Biochemist: Which surface of the target, a DUF192 domain-containing protein from Alloalcanivorax marinus, does this nanobody cover?

The target sequence: MGDPQRPVRVEVASTPEQRARGLMERDRLAADAGMLFRFDPPAPAEQGFYMYRTRIPLDIAFLDADGRILDIQTMTPCDSRVAVLCRVYRPGQGYHQALEVNAGYFQRHGIRPGDRVHPARGDTCR

The starting nanobody: QVQLVESGGGLVQAGDSLRLACAASGITISNYVMGWFRQAPGKEREYIARIAGERGYTYYADSVKGRYTISRDNAKNTAYLQMNSLKPEDTANYYCAARKPDDFSRIVRPYDYWGQGTQVTVSS

In silico complex, binder last:
């Protein structure tokens, strides 16, 4: 990624509780905002994301420890009352981080797997 | 000690049906998410189906939806996978797995317990 167009302002989800909550129950996410999930120890390949109680469509980029994008998927809201009925989004390998942004963000900015996400200033990534 | 023991695999012909069982000990399966995975030679392990919750909510991978049915018998502490309309591409080692539920979460936990697998071979 090294594209200097616009940084993404992120909230960081580092604790199990923060990651479990994620962007649940939000009605919108600002155009250049996102959430960075950090996993320590790293997430194994079988660990994925539900769109349970998530009201806005999102893109997710799964990242290695250095911020390299392993996979990008577009996720749609799940309106099920039960999380286990929701689709699970997985990159098919282990990962250290995940970045969620509004759906379509990565395509609009030409961001692809293999690109790298770098911390810019505390709560921003680009 | 938690043990998951698969049974019911074997050699069948395309179009046949087969029922796999996963007998559990050391956990109460109604408190867990029970899943089935498969792995063909030289391929990565593929998620197939899961059953969870007191009501037995189910989910299926697209590759098997409509042909496979996951179920369980809580009194016998056993999960089942009914496989219908089998195809040669269903040939694989089939694994039962269990994880704790994480309802009300954006994150799916990895499976904590795995069986040794049972081989299913579907000839043309």
């Amino acid at each position: 990624m090294g594209d200097p167009q616009r940084p993404v302002r992120v909230e960081v989800a580092s604790t199990p509780e923060q990651r479990a909550r994620g962007l649940m129950e939000r009605d919108r996410l600002a155009a250049d905002a996102g959430m960075l999930f950090r996993f320590d120890p790293p997430a194994p390949a079988e660990q994925g994301f539900y769109m349970y109680r998530t009201r806005i469509p999102l893109d997710i980029a799964f990242l290695d420890a250095d911020g390299r994008i392993l996979d990008i998927q577009t996720m749609t809201p799940c309106d099920s009352r039960v999380a286990v009925l929701c689709r699970v989004y997985r990159p098919g390998q282990g990962y250290h981080q995940a970045l969620e942004v509004n759906a379509g963000y990565f395509q609009r900015h030409g961001i692809r797997p293999g690109d790298r996400v770098h911390p810019a200033r505390g709560d921003t990534c680009r | 000690q938690v043990q998951l023991v698969e049974s019911g695999g074997g050699l069948v012909q395309a179009g046949d049906s087969l029922r796999l069982a996963c007998a559990a000990s050391g956990i109460t399966i109604s408190n867990y998410v029970m899943g089935w995975f498969r792995q063909a030679p030289g391929k990565e392990r593929e998620y197939i189906a899961r059953i969870a919750g007191e009501r037995g909510y189910t989910y299926y991978a697209d590759s098997v939806k409509g042909r496979y049915t996951i179920s369980r018998d809580n009194a016998k502490n056993t999960a089942y996978l009914q496989m219908n309309s089998l195809k040669p591409e269903d040939t694989a080692n089939y694994y039962c797995a269990a994880r704790k539920p994480d309802d009300f979460s954006r994150i799916v936990r990895p499976y904590d317990y795995w069986g040794q697998g049972t081989q299913v071979t579907v000839s043309s």

Structural biologist: Numbering each chain sequentially, without an antibody scheme, CDR3 lies along the target's Q47 to Y52 loop and reaches R19, A20 and M24. CDR2 covers the target's V82 to R87 stretch. Nothing here has been made or tested; structures and binding effects alike are predictions.

Biochemist: What does F104D/R106I/P110L, all in CDR3, do?

Structural biologist: The modelled interaction gets much weaker, and no reliable pose emerges. Originally, F104 rests against the target's Y52, R106 forms a salt bridge with its E100, and P110 meets its P44 and Q47. Without a pose, I can't single out a cause.

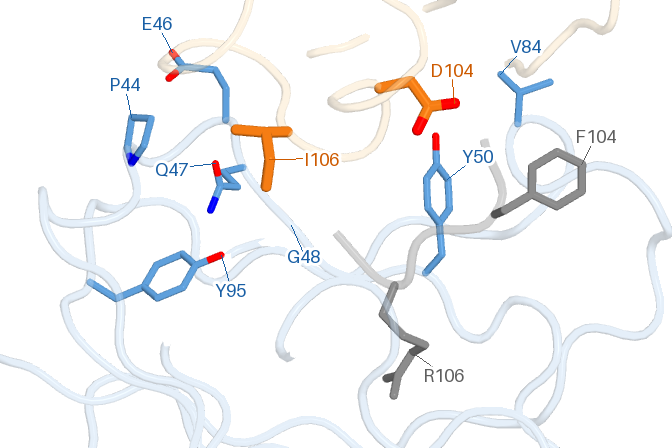
R106I and F104D laid onto the starting pose near target Q47, G48 and Y50, with old side chains gray, new ones orange and target residues blue. Each close-up shows one of several predicted models, with close polar atoms joined by dashes; the text counts only contacts that most of the models share.

Biochemist: And G56A/F104D/R106I?

Structural biologist: The modelled interaction gets stronger, and this variant becomes the baseline. D104 hydrogen-bonds to the target's Y52 and pairs with its R53. I106 gives up arginine's polar contacts but keeps the backbone hydrogen bonds to target A20 and Y50, and now reaches target F37 and F49. Charge matching and hydrophobic packing plausibly both help. A56, in CDR2, makes no lasting contact, though an indirect effect remains possible.

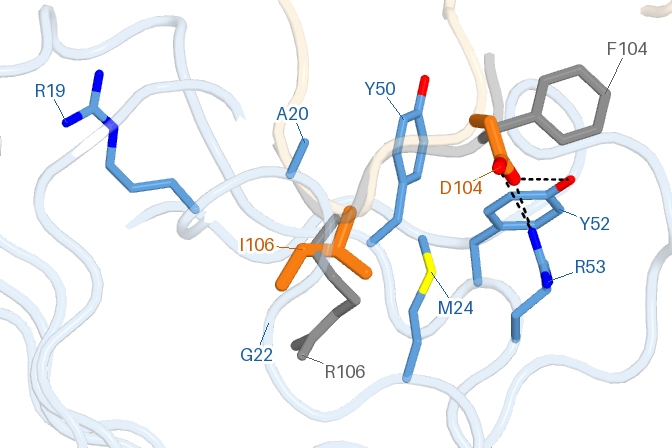
R106I and F104D beside target A20, M24, Y52 and R53.

Biochemist: What about D102W/S105I/P110V in CDR3?

Structural biologist: That gives a far weaker modelled interaction, with no dependable placement. In the baseline, D102 hydrogen-bonds to the target's Y50, S105 sits against its A20, and P110 only grazes the surface. Tryptophan and isoleucine may be too bulky for those first two spots.

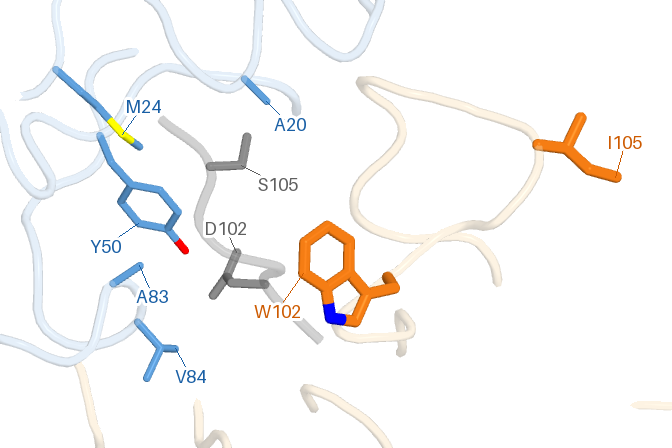
D102W and S105I superposed on the baseline pose, near target A20, Y50 and A83.

Biochemist: Suppose we go back to the original residues with D104F/I106R?

Structural biologist: The modelled interaction weakens. F104 leans on the target's R53 but cannot pair with its charge. R106 recovers the salt bridge to target E100 and loses target F37 and F49. Since A56 is still present, the earlier gain seems to depend on the 104 and 106 pair.

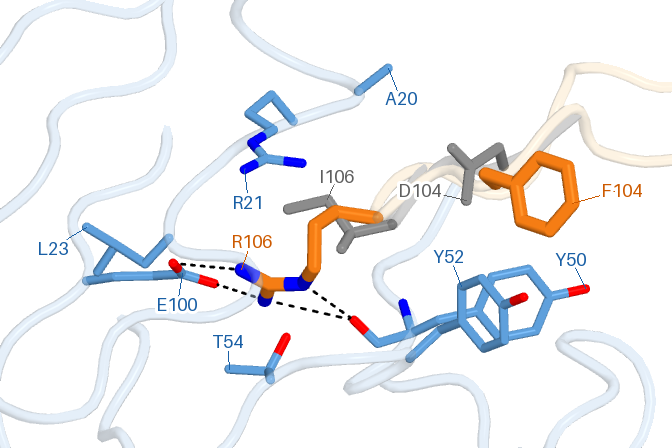
I106R and D104F with target A20, Y52, T54 and E100.

Biochemist: How does S30R/D104K/I106R compare?

Structural biologist: It also comes out weaker in the model. K104 touches the target's Y52, but puts a positive charge near its R53, where aspartate had a salt bridge. R106 again trades the aromatic contacts for polar ones. Position 30, in CDR1, has no persistent contact as either residue.

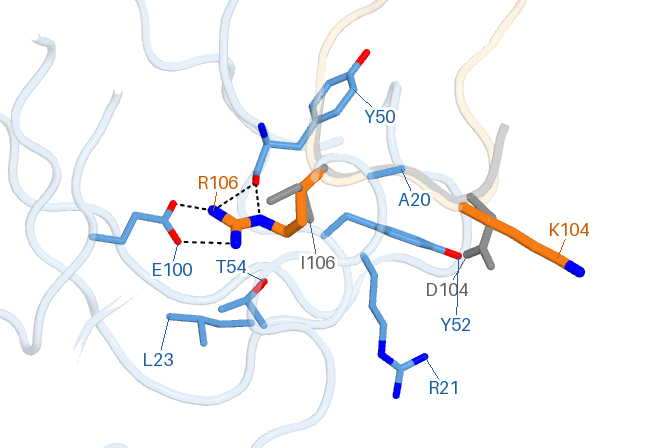
I106R and D104K near target Y50, Y52 and E100.

Biochemist: And D103E/R109P/P110L, in CDR3?

Structural biologist: The modelled interaction strengthens, so these replacements join the baseline. L110 lies against the target's P44, E46 and Q47, a patch proline hardly reached, and the binder's V108 gains a backbone hydrogen bond to target Q47. E103 only brushes target Y52, while D104 loses its hydrogen bond there. P109 makes no steady contact but may stiffen the loop. P110L also appeared in the first variant, so its effect may depend on its neighbours.

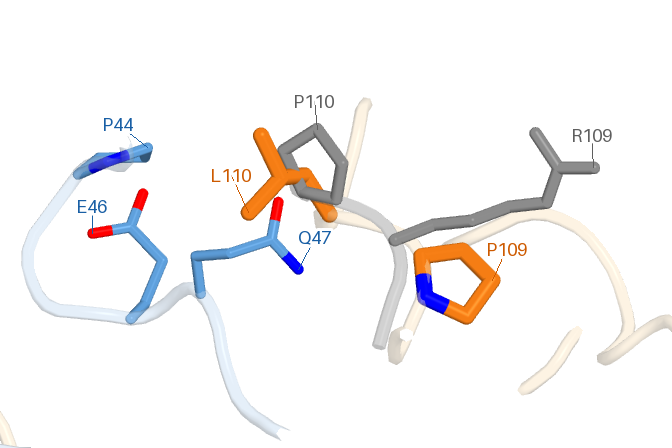
P110L and R109P beside target P44, E46 and Q47.

Biochemist: What happens with I106L/I107S/L110A?

Structural biologist: The modelled interaction is much weaker, and the nanobody finds no convincing position. Baseline I107 nestles against the target's R19 and F49. Serine there and alanine at 110 remove hydrophobic surface, while leucine changes the branching at 106. Any of these could loosen the loop.

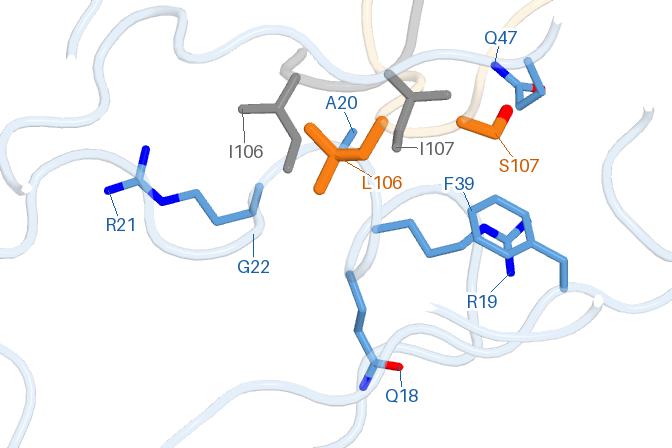
I106L and I107S overlaid on the baseline pose, near target R19, A20 and F39.

Biochemist: And I106M/I107V?

Structural biologist: A large weakening of the modelled interaction follows, although a pose survives. M106 keeps the backbone hydrogen bonds but leaves the target's F37 and F49 for its T54 and E100, rather as arginine does. V107 retains target R19 and F49 and adds F37 and Q47. I suspect the lost packing at 106, but the valine may contribute.

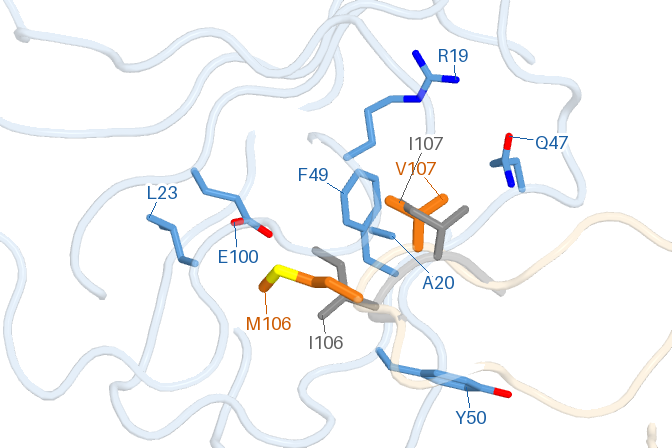
I106M and I107V among target R19, A20, F49 and E100.

Biochemist: What about I29V/T58A, in CDR1 and CDR2?

Structural biologist: The modelled interaction grows stronger, and both are carried into the baseline. Position 29 has no stable target contact before or after, and 58 just skims the target's L85 either way. The binder's framework D62 gains a salt bridge with target R87, but the replaced residues' own contacts don't explain the gain.

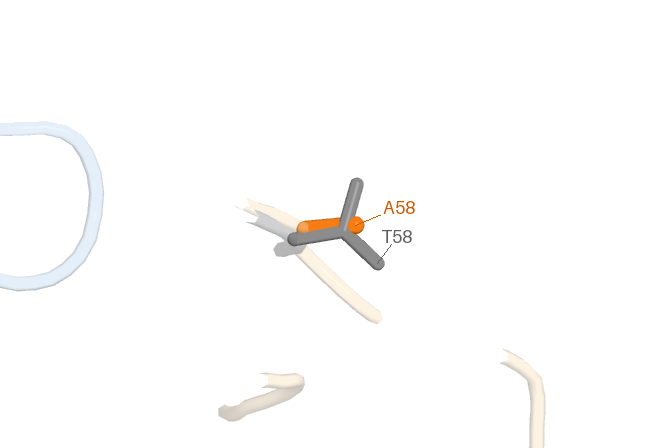
T58A, with no target residue close enough to be drawn.

Biochemist: How does S105A/I107N/L110F fare?

Structural biologist: Its modelled interaction is far weaker, with no trustworthy pose. Asparagine puts a polar amide where isoleucine met the target's F49. Phenylalanine may not fit leucine's place by target P44, and alanine removes a hydroxyl next to target A20. Their effects can't be separated.

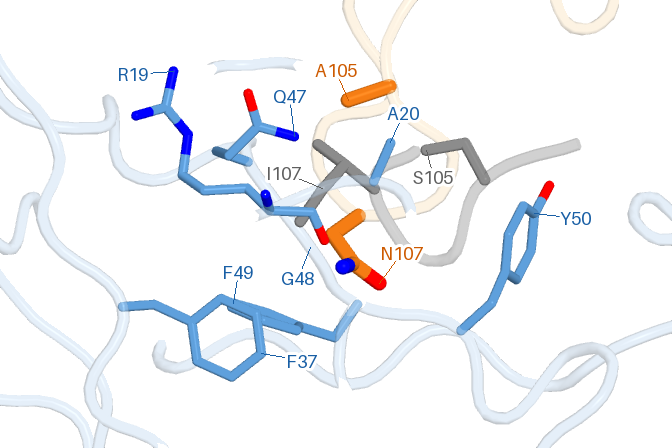
I107N and S105A placed on the baseline pose, near target R19, A20 and F49.

Biochemist: And D104Y/I106R/L110P?

Structural biologist: The model shows a much weaker interaction. Y104 touches the target's M24, Y52 and R53 and hydrogen-bonds to its E25, but the R53 salt bridge is gone. R106 again misses the target's phenylalanines, P110 loses leucine's contacts, and the binder's V108 loses its bond to target Q47. Tyrosine's new contacts apparently cannot compensate.

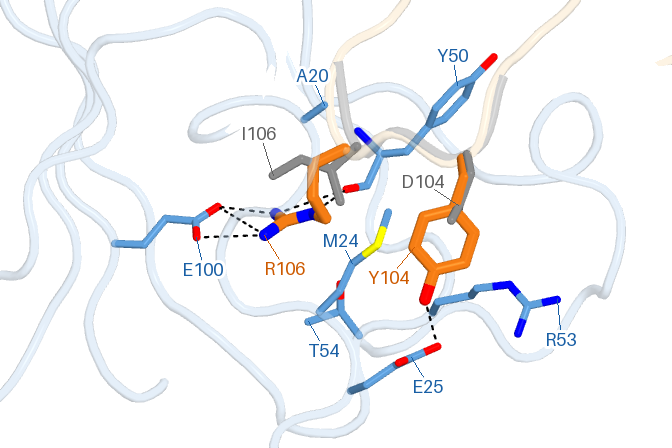
I106R and D104Y with target M24, E25, R53 and E100.

Biochemist: What does E103Q/S105T/I106R give?

Structural biologist: Here the modelled interaction weakens sharply. Q103 loses only a glancing contact with the target's Y52, and T105 still sits against its A20. The conspicuous change is R106, which exchanges target F37 and F49 for bonds to T54 and E100. With aspartate retained at 104, this suggests that 106 matters in its own right, though the other replacements aren't cleared.

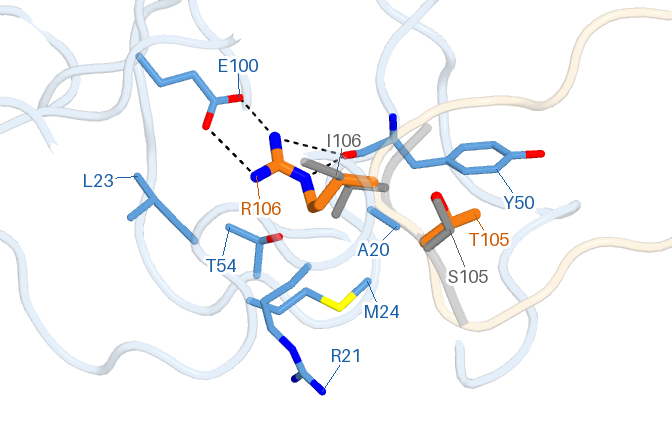
I106R and S105T near target A20, M24, T54 and E100.

Biochemist: And D102Y/D104Q/I107H?

Structural biologist: The modelled interaction is again much weaker, and the pose is uncertain. This removes the carboxylates that engage the target's Y50 and R53, and puts a polar ring in isoleucine's place beside its F49. Each is a plausible cost.

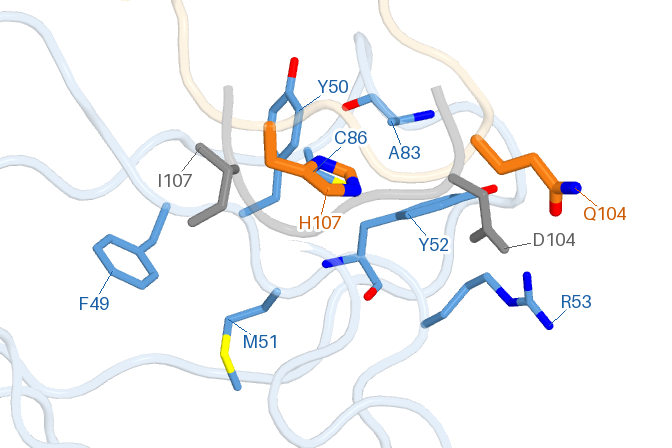
I107H and D104Q mapped onto the baseline pose, near target F49, Y52 and R53.

Biochemist: What about D104E/I106T/L110Y?

Structural biologist: The modelled interaction falls off steeply, with no credible pose. Glutamate keeps the charge that pairs with the target's R53, but lengthens its reach. Threonine offers less hydrophobic surface to target F37 and F49, and tyrosine is bulkier than leucine by target P44. So this doesn't show whether glutamate alone is tolerated.

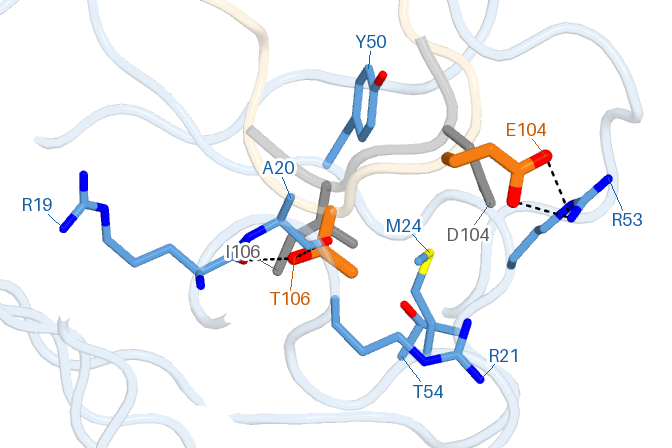
I106T and D104E near target A20, M24 and R53.

Biochemist: And D104T/I107F?

Structural biologist: That makes the modelled interaction far weaker, and no pose can be trusted. Threonine cannot form aspartate's salt bridge with the target's R53. Phenylalanine stays hydrophobic, but its ring may crowd the space isoleucine fills by target R19 and F49.

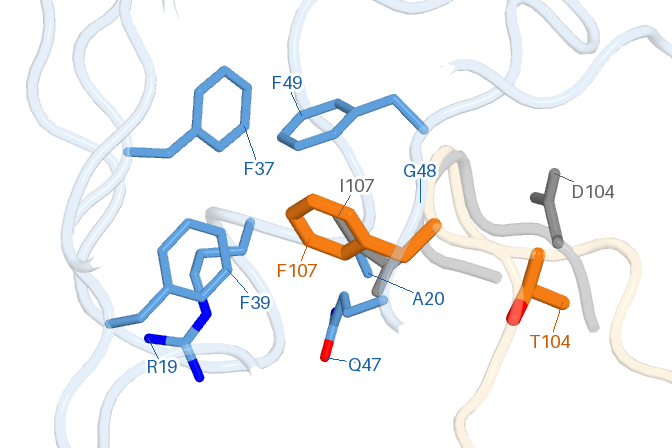
I107F and D104T with target R19, F37, F39 and F49.

Biochemist: What does V33Y/Y57F/Y59W do, in CDR1 and CDR2?

Structural biologist: The modelled interaction gets much weaker, without a well-defined pose. In the baseline, V33 grazes the target's V84, Y57 covers its V82 and L85, and Y59 lies along its L85 to R87. Larger residues at 33 and 59 could disturb that fit, and position 57 loses a hydroxyl.

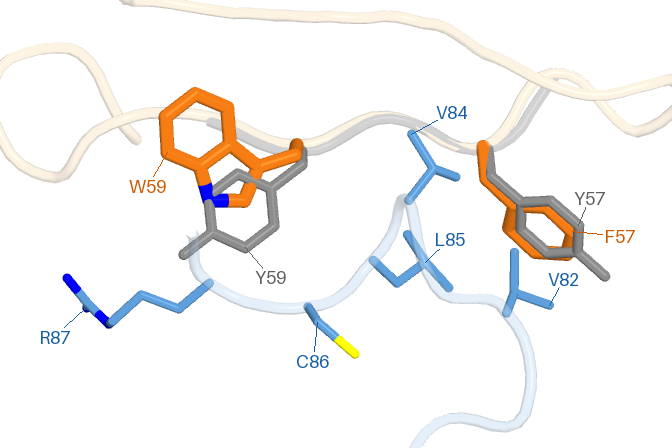
Y59W and Y57F set onto the baseline pose, near target V82, L85 and R87.

Biochemist: Which design comes out best overall?

Structural biologist: The one carrying I29V/T58A on top of G56A/F104D/R106I and D103E/R109P/P110L. Its modelled interaction is far stronger than the starting nanobody's, and its interface is confidently predicted.

Its sequence: QVQLVESGGGLVQAGDSLRLACAASGITVSNYVMGWFRQAPGKEREYIARIAGERAYAYYADSVKGRYTISRDNAKNTAYLQMNSLKPEDTANYYCAARKPDEDSIIVPLYDYWGQGTQVTVSS

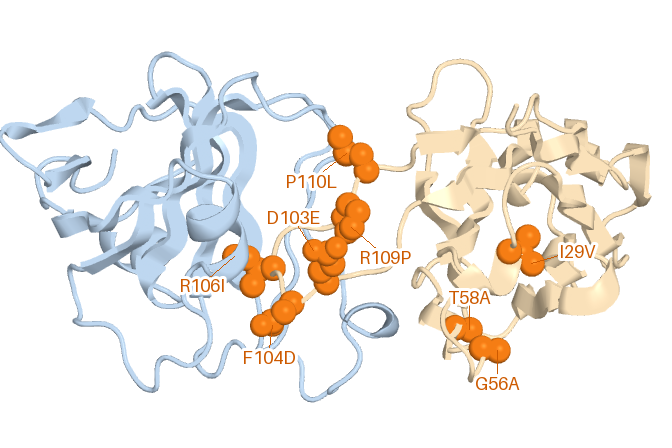
The whole final complex, with the target pale blue, the binder pale orange and side chains that differ from the start as orange spheres.

Biochemist: So what does this target want from a binder?

Structural biologist: The predictions favor a CDR3 that makes backbone hydrogen bonds to the target's A20, Q47, G48 and Y50, with branched hydrophobic side chains alongside. That means isoleucine at 106 against target F37 and F49, isoleucine at 107 against target R19 and F49, valine at 108, and leucine at 110, next to proline 109, against target P44 to Q47. They favor aspartates at 102 and 104, for target Y50 and R53, and a small serine at 105. In CDR2, the binder's R50 bonds to the backbone of target V84 and C86, while its Y57 and Y59 cover that stretch. Framework R45 and D62 pair with target E46 and R87.

The predictions argue against arginine at 106 despite its salt bridge, losing the negative charge at 104, polar or aromatic residues at 107, and added bulk at 102, 105 or 59. Every variant combines replacements, so these preferences are inferred from patterns, and none is established for a single position.